Scientist: Which surface of the target does this nanobody cover?

Colleague: Mostly a stretch of beta strands and adjoining loops on bacterial large ribosomal subunit protein uL18. Every structure and binding effect here is computed, not measured.

Scientist: The target sequence is: MEKKLNKKENRQRRAGRVRSRILGTAQRPRLSVFRSNRAIFLQLIDDQRGQTLVAASDAKMKGKNKMQRAQMVGAELAKLAQAKKIKQVVFDRGGYRFHGRVKAAAEGARQGGLVF

The starting nanobody, numbered sequentially and not by an antibody scheme, is: QLQLQESGPGLVKPSETLSLTCTVSGGSVSGDDLSWGWIRQPPGKGLEWIGHIFHGGGTDYNPSLENRVTISVDTSKNQFSLKLSSVTAADTAVYYCARVEFSPPFTEHRGQGTLVTVSS

Predicted starting complex, target first:
């Protein structure tokens, strides 16, 4: 009799090995990325207080393609971080691959001076 | 002025679904530059992000909880909600709802929190 593989067991093993929680602090906040078809949203999060310290999105930007806007949002986030004396962050790409708009946003943030 | 108010049962039995609602007043849940989130703090531990919901319904959940979590918005009631299924004692925590505004000024508003105890 063939034993059926338990998908729950495989998911639990994968979760325990592959994904770790990424936590930010006020001094080294978590750079969180959310990407929709229309927009990219970036936050710097202090996970100890559940507080977003800075945020930026391209939801209302005009006249540039999505990749260019993603880079610009990354650079804008870095500018906002400088105003709050934040330089080091922990990058959290979420469930997205480090590619495309996610990569462009991270590159823009680094070009703007964030270290991660 | 914007206010966020958590509501729901303070006591939930193991294996049941924890269900909380956040009522938003002084603002709308329908902005395209907003996200709505849930955060919790178990007794004696640090904060844990549960997840966010964005304009258009897209969600981003903590990977450790994603199999059990649903966050949704009810625009007719100006509310958003959390459902966490199959709870255990480890899910006992103070739960906070929050709004992040991505347009300047960039702000986060958090509710006062509500304790949910998972106990038989």
């Amino acid at each position: 009799m063939e034993k059926k593989l338990n998908k729950k067991e495989n998911r639990q093993r994968r979760a325990g090995r592959v994904r770790s929680r990424i936590l930010g602090t006020a001094q080294r906040p978590r750079l969180s990325v959310f990407r929709s078809n229309r927009a990219i949203f970036l936050q710097l999060i202090d996970d100890q207080r559940g507080q977003t310290l800075v945020a930026a999105s391209d939801a209302k930007m005009k006249g540039k393609n999505k990749m260019q806007r993603a880079q610009m949002v990354g650079a804008e986030l870095a500018k906002l971080a400088q105003a709050k004396k934040i330089k080091q962050v922990v990058f959290d790409r979420g469930g997205y691959r480090f590619h495309g708009r996610v990569k462009a946003a991270a590159e823009g943030a680094r070009q703007g001076g964030l270290v991660f | 002025q914007l206010q966020l108010q958590e509501s729901g049962p303070g006591l939930v039995k193991p294996s049941e679904t924890l269900s909380l609602t956040c009522t938003v007043s002084g603002g709308s849940v329908s902005g395209d530059d907003l996200s709505w989130g849930w955060i919790r703090q178990p007794p004696g531990k640090g904060l844990e992000w549960i997840g966010h919901i964005f304009h258009g319904g897209g969600t981003d959940y903590n990977p450790s909880l994603e199999n059990r979590v649903t966050i949704s918005v009810d625009t007719s009631k100006n509310q958003f909600s959390l459902k966490l299924s199959s709870v255990t004692a480890a899910d006992t925590a103070v739960y906070y709802c929050a709004r992040v505004e991505f347009s300047p000024p960039f702000t986060e508003h958090r509710g006062q929190g509500t304790l949910v105890t998972v106990s038989s």

What would you expect from V100→A in the binder's CDR3?

Colleague: Expect weaker binding, likely. V100 rests against target T52, and the mutant has no reliable pose. Alanine may be too short to keep that contact. The starting design remains our baseline, the best so far.

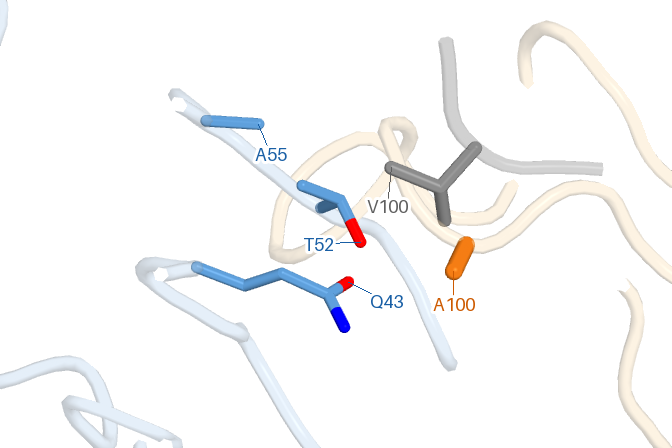
V100→A laid onto the earlier pose, with the old side chain gray, the new one orange, and target Q43, T52 and A55 blue. Each close-up shows one of several predicted models, with close polar atoms joined by dashes; the discussion ignores those that don't recur across predictions.

Scientist: Is binding enhanced by T59→F in CDR2 with E101→I and F102→I in CDR3?

Colleague: No, it is predicted to diminish. T59 and E101 only graze target F34 and A55, respectively, but F102 nestles among target F41, Q43, A55, A56 and S57. Losing that ring is a plausible cost, though the mutant's placement is uncertain and no substitution is isolated.

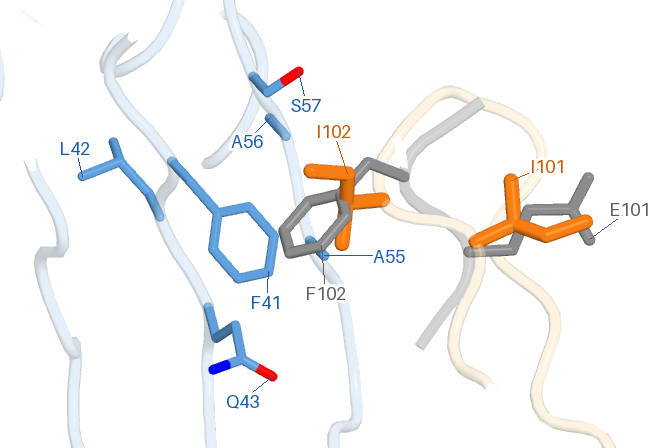
F102→I and E101→I with target F41, Q43 and A55 to S57.

Scientist: Could you tell me whether V100→L improves affinity?

Colleague: No, predicted affinity drops, and no dependable pose emerges. Since smaller and larger side chains both lose, the space beside target T52 may suit valine's compact, branched shape.

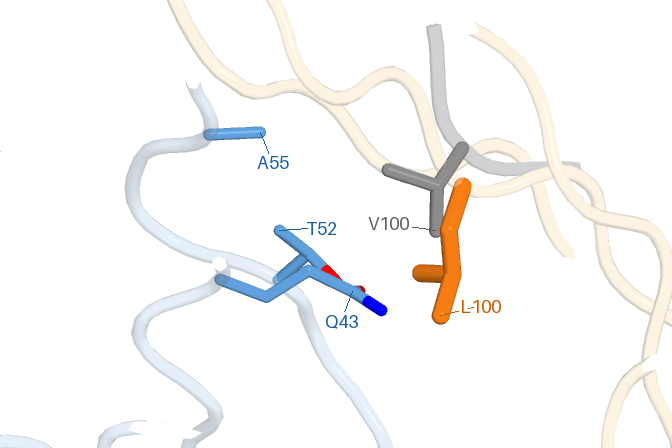
V100→L laid onto the earlier pose, with target Q43, T52 and A55.

Scientist: Any binding penalty from F106→H in CDR3?

Colleague: None; it's a predicted bonus. F106 lies against target A55 and L80. Histidine keeps the L80 contact, and its polar ring hydrogen-bonds to the backbone of A55. Binder D32 in CDR1 also gains a salt bridge with target K60. Either interaction could contribute, and this mutant becomes the baseline.

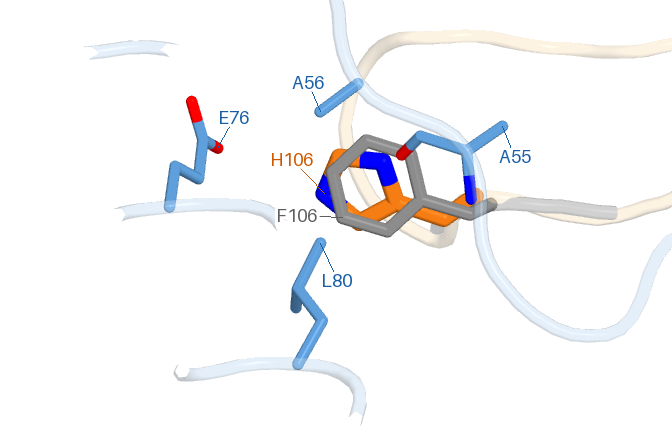
F106→H with target A55, A56, E76 and L80.

Scientist: What would you expect from D33→T in CDR1 with T107→S and E108→Q in CDR3?

Colleague: Expect stronger binding, probably. Position 33 loses its hydrogen bond to target S57 but still touches target K60. Position 107 has no lasting contact either way. Q108 keeps glutamate's contact with target Q51 and its hydrogen bond to the T52 backbone, and also settles against T52. Neutral side chains may be cheaper to bury here than acids, but the credit cannot be divided. All three substitutions carry forward.

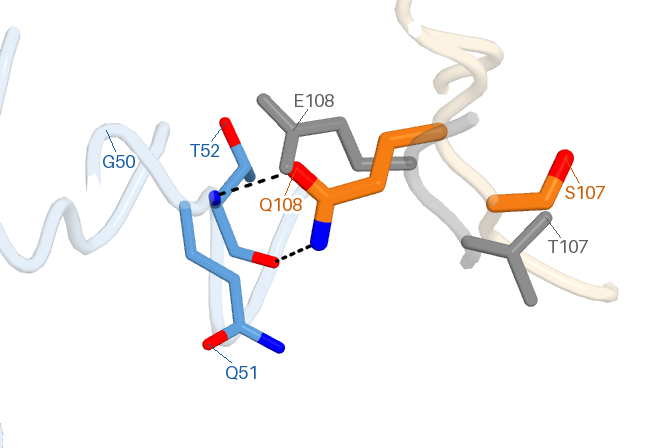
E108→Q and T107→S with target G50, Q51 and T52.

Scientist: Is binding enhanced by D60→K in CDR2?

Colleague: No, it is greatly diminished in the prediction. Binder D60 leans on target F34. Lysine reverses the charge and lengthens the side chain, but without a trustworthy pose the contacts don't explain the loss. The baseline stands.

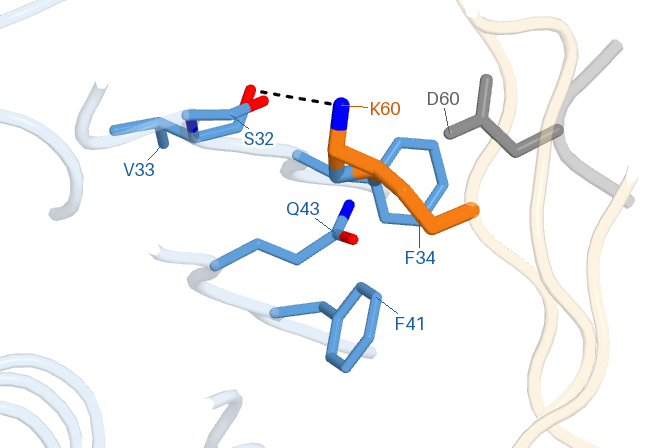
D60→K with target S32, V33, F34, F41 and Q43.

Scientist: Does T33→S, together with F54→M and D60→T in CDR2, improve affinity?

Colleague: No, computed affinity drops sharply, and the mutant cannot be placed reliably. In the baseline, T33 touches target K60, D60 touches target F34, and F54 meets target F34 and F41. Flexible methionine may fit that aromatic cluster poorly, though either companion substitution could also matter.

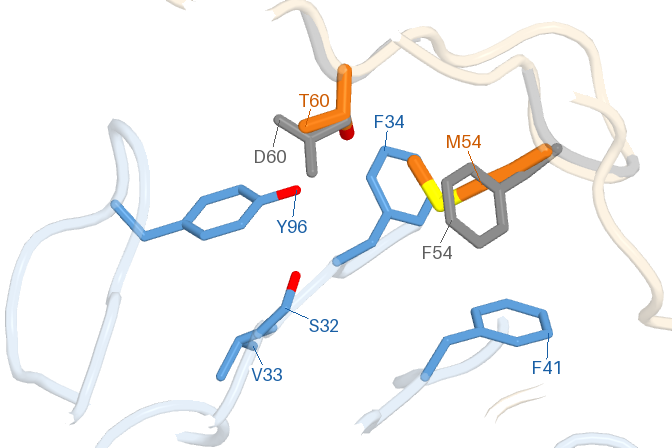
D60→T and F54→M laid onto the earlier pose, with target V33, F34, F41 and Y96.

Scientist: Any penalty from D32→E, V100→L and H106→L?

Colleague: Yes, a large predicted penalty. D32 pairs with target K60, V100 brushes target Q43, T52 and A55, and H106 sits against A55. The new contacts are unresolved. Glutamate keeps the charge but alters its reach, and leucine at 106 lacks a flat ring. V100→L also loses alone in the starting design, so it may contribute here.

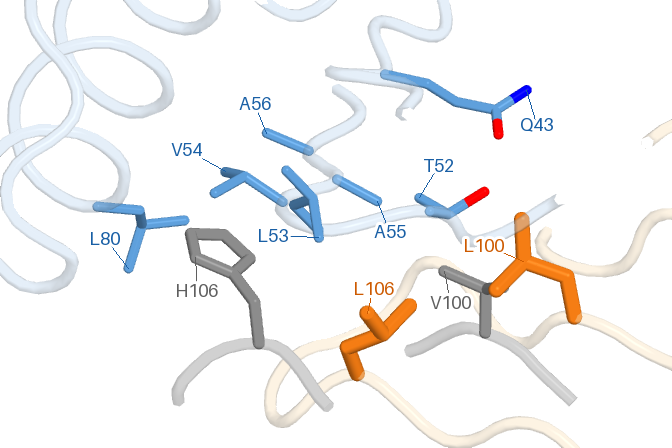
H106→L and V100→L with target Q43, T52 to A56, and L80.

Scientist: What would you expect from D32→E, D60→F and Q108→L?

Colleague: Expect far weaker binding, likely. No clear pose emerges. Leucine's side chain cannot hydrogen-bond, which may matter where Q108 meets the backbone of target T52. A bulky ring beside target F34, or a longer acid facing target K60, could also disturb the fit.

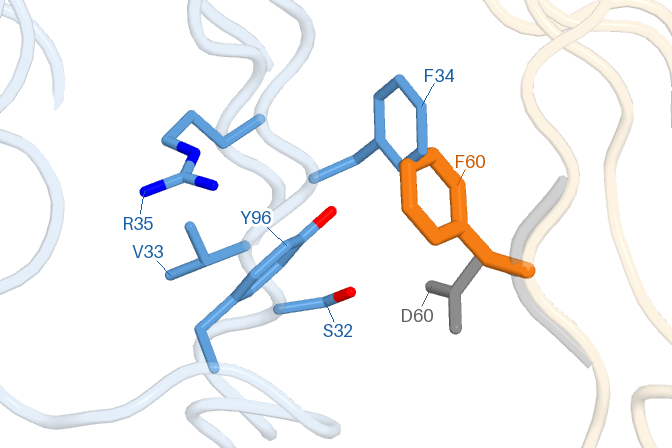
D60→F laid onto the earlier pose, with target S32 to R35 and Y96.

Scientist: Is binding enhanced by D60→L with F102→I?

Colleague: No, modelled binding is much diminished, and the pose is uncertain. Leucine replaces the acid beside target F34, while isoleucine replaces the ring spanning target F41, Q43 and A55 to S57. Hydrophobicity alone may not make up for that ring's broad face, although the pair leaves the cause open.

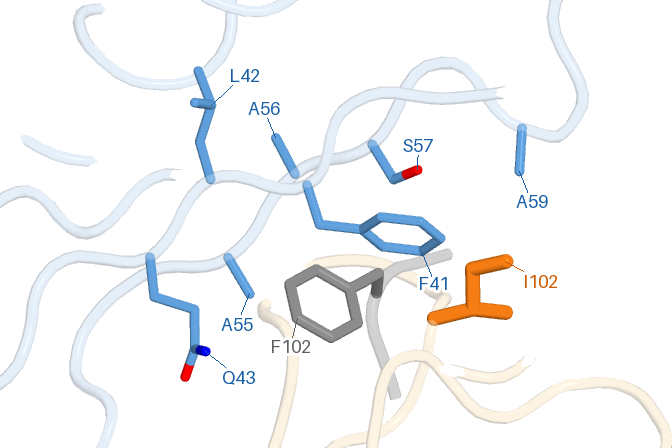
F102→I laid onto the earlier pose, with target F41, Q43 and A55 to S57.

Scientist: Do D32→N and T59→N improve affinity?

Colleague: No, predicted affinity falls steeply, with no convincing placement. Asparagine resembles aspartate in size but lacks the charge for a salt bridge to target K60. Since T59 only skims target F34, I suspect the lost charge, but neither substitution appears alone.

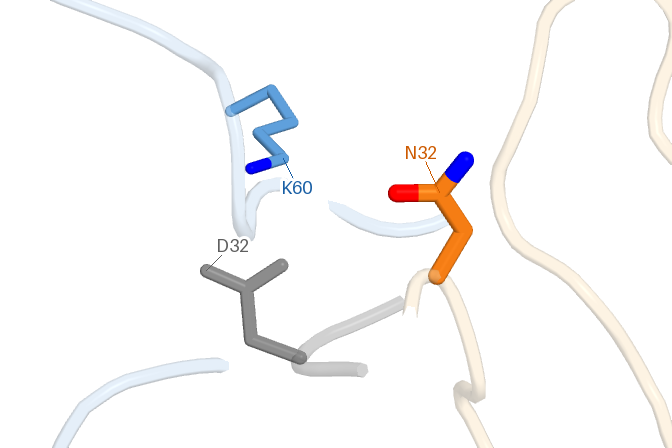
D32→N laid onto the earlier pose, with target K60.

Scientist: Any penalty from F54→Y with F102→Q?

Colleague: Yes, a heavy one is predicted. Both original rings touch target F41, with F54 also reaching F34 and F102 reaching Q43 and A55 to S57. The mutant's contacts are unclear, but an added hydroxyl and an amide in place of a ring may be too polar for this patch.

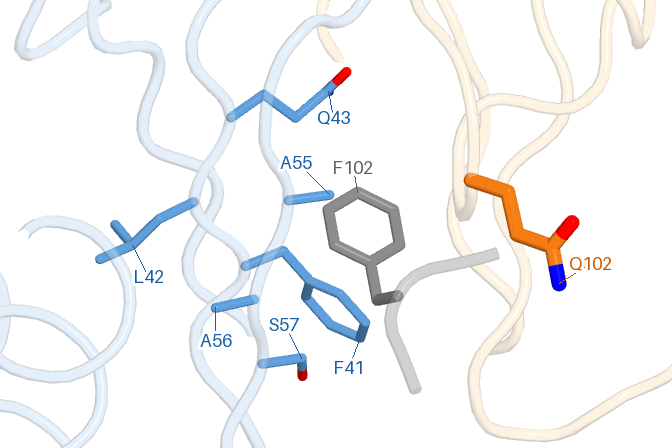
F102→Q laid onto the earlier pose, with target F41, Q43 and A55 to S57.

Scientist: What would you expect from F102→M with H106→M?

Colleague: Expect much weaker binding, likely. Both baseline rings lie against target A55, and the mutant finds no reliable pose. Methionines are hydrophobic but flexible, so they may hold CDR3 against the strands less firmly. Their separate effects are unknown.

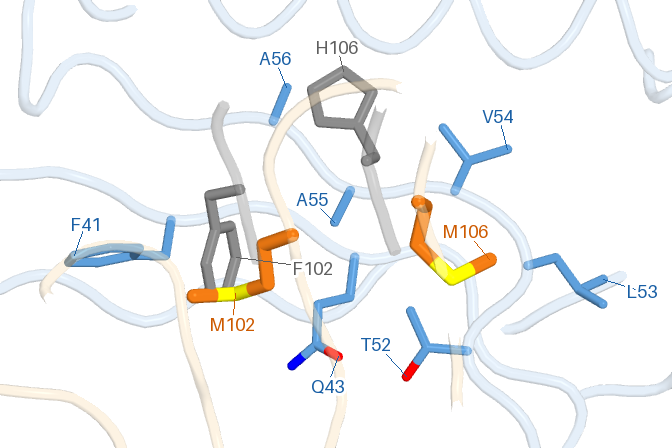
F102→M and H106→M with target F41, Q43 and T52 to A56.

Scientist: Is binding enhanced by T33→D, H106→F and Q108→E?

Colleague: No, it is predicted to be greatly diminished. The baseline residues touch target K60, A55, and Q51 with T52, respectively, while their replacements cannot be placed with confidence. This restores the starting sequence except for S107, which suggests that serine alone does not account for the earlier gain.

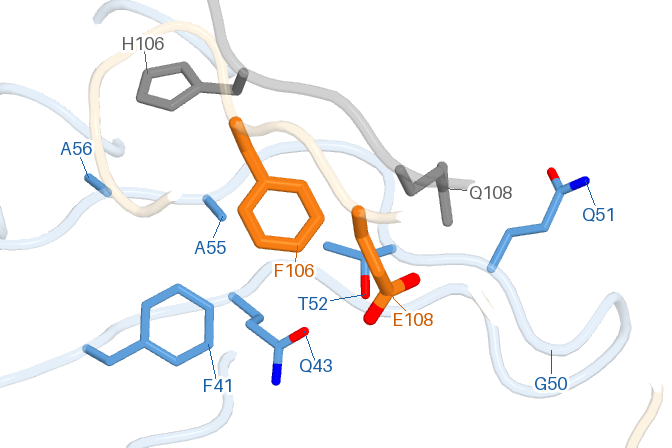
H106→F and Q108→E with target G50 to T52, A55 and A56.

Scientist: Do F54→L and G58→Y in CDR2, plus V100→L, improve affinity?

Colleague: No, computed affinity drops a long way, leaving no dependable pose. Leucine at 54 removes the ring against target F34 and F41. Tyrosine adds bulk where G58 just grazes F34, and V100→L again enlarges a side chain near target T52. Any of these could hurt.

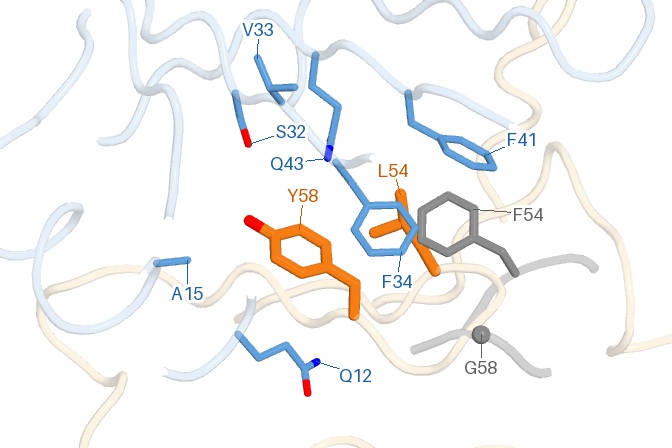
F54→L and G58→Y with target S32 to F34, F41 and Q43.

Scientist: Any penalty from D60→K with H106→F?

Colleague: None; the prediction is a bonus. Where D60 rests on target F34, binder K60 lies against target V33, hydrogen-bonds to its backbone and forms a salt bridge with target D92. Where H106 touches target A55, F106 extends along T52, L53, V54 and A55.

D60→K alone fares far worse, so lysine's benefit appears to depend on phenylalanine at 106, even though histidine is favored there in the starting design. Perhaps the ring seats the binder so that lysine can reach its partners. Both substitutions enter the baseline.

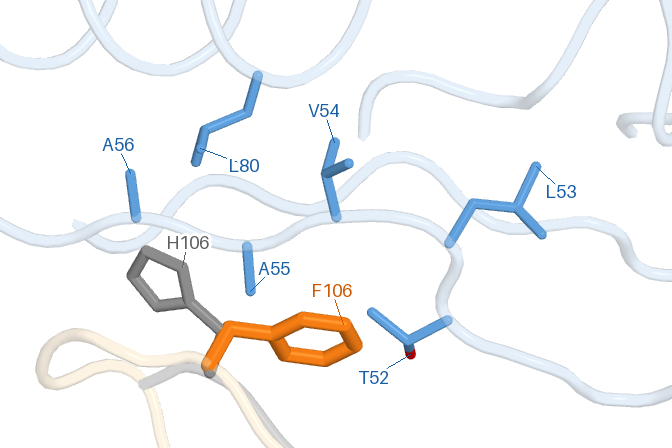
H106→F with target T52 to A56 and L80.

Scientist: Which design is best overall?

Colleague: That one, predicted to be far better than the start. It carries D33→T, D60→K, T107→S and E108→Q, with the original F106 restored: QLQLQESGPGLVKPSETLSLTCTVSGGSVSGDTLSWGWIRQPPGKGLEWIGHIFHGGGTKYNPSLENRVTISVDTSKNQFSLKLSSVTAADTAVYYCARVEFSPPFSQHRGQGTLVTVSS

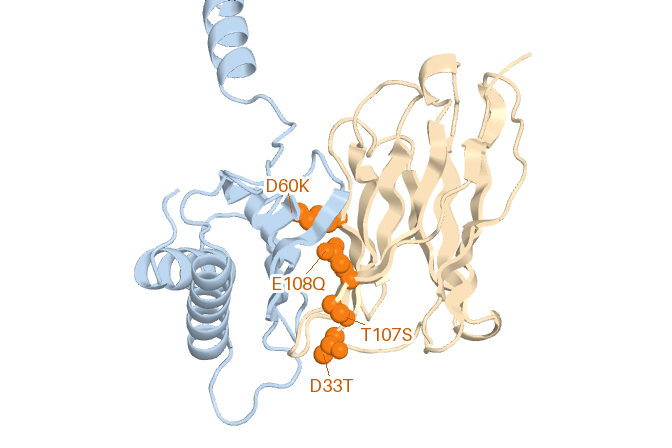
The whole final complex, with the target pale blue, the binder pale orange, and side chains that differ from the start as orange spheres.

Scientist: So what does this target want from a binder?

Colleague: The predictions favor phenylalanines across its strands: binder F54 against target F34 and F41, F102 between F41, Q43 and A55 to S57, and F106 along T52 to A55. They also favor a compact valine at binder position 100.

Around that core, they favor complementary charges, with binder D32 facing target K60 and binder K60 facing target D92. Neutral, polar T33 and Q108 meet target K60 and the T52 backbone, though their support comes jointly with S107. The framework contributes too: I39, L47 and W49 touch target G50, R49 and R30, respectively, and R110 hydrogen-bonds to the backbone of target R49, but no mutant probes these positions.

The predictions argue against alanine or leucine at 100, and against lysine at 60 paired with histidine at 106. Replacing D32, F54 or F102 also looks unfavorable, though that evidence comes only from combined substitutions.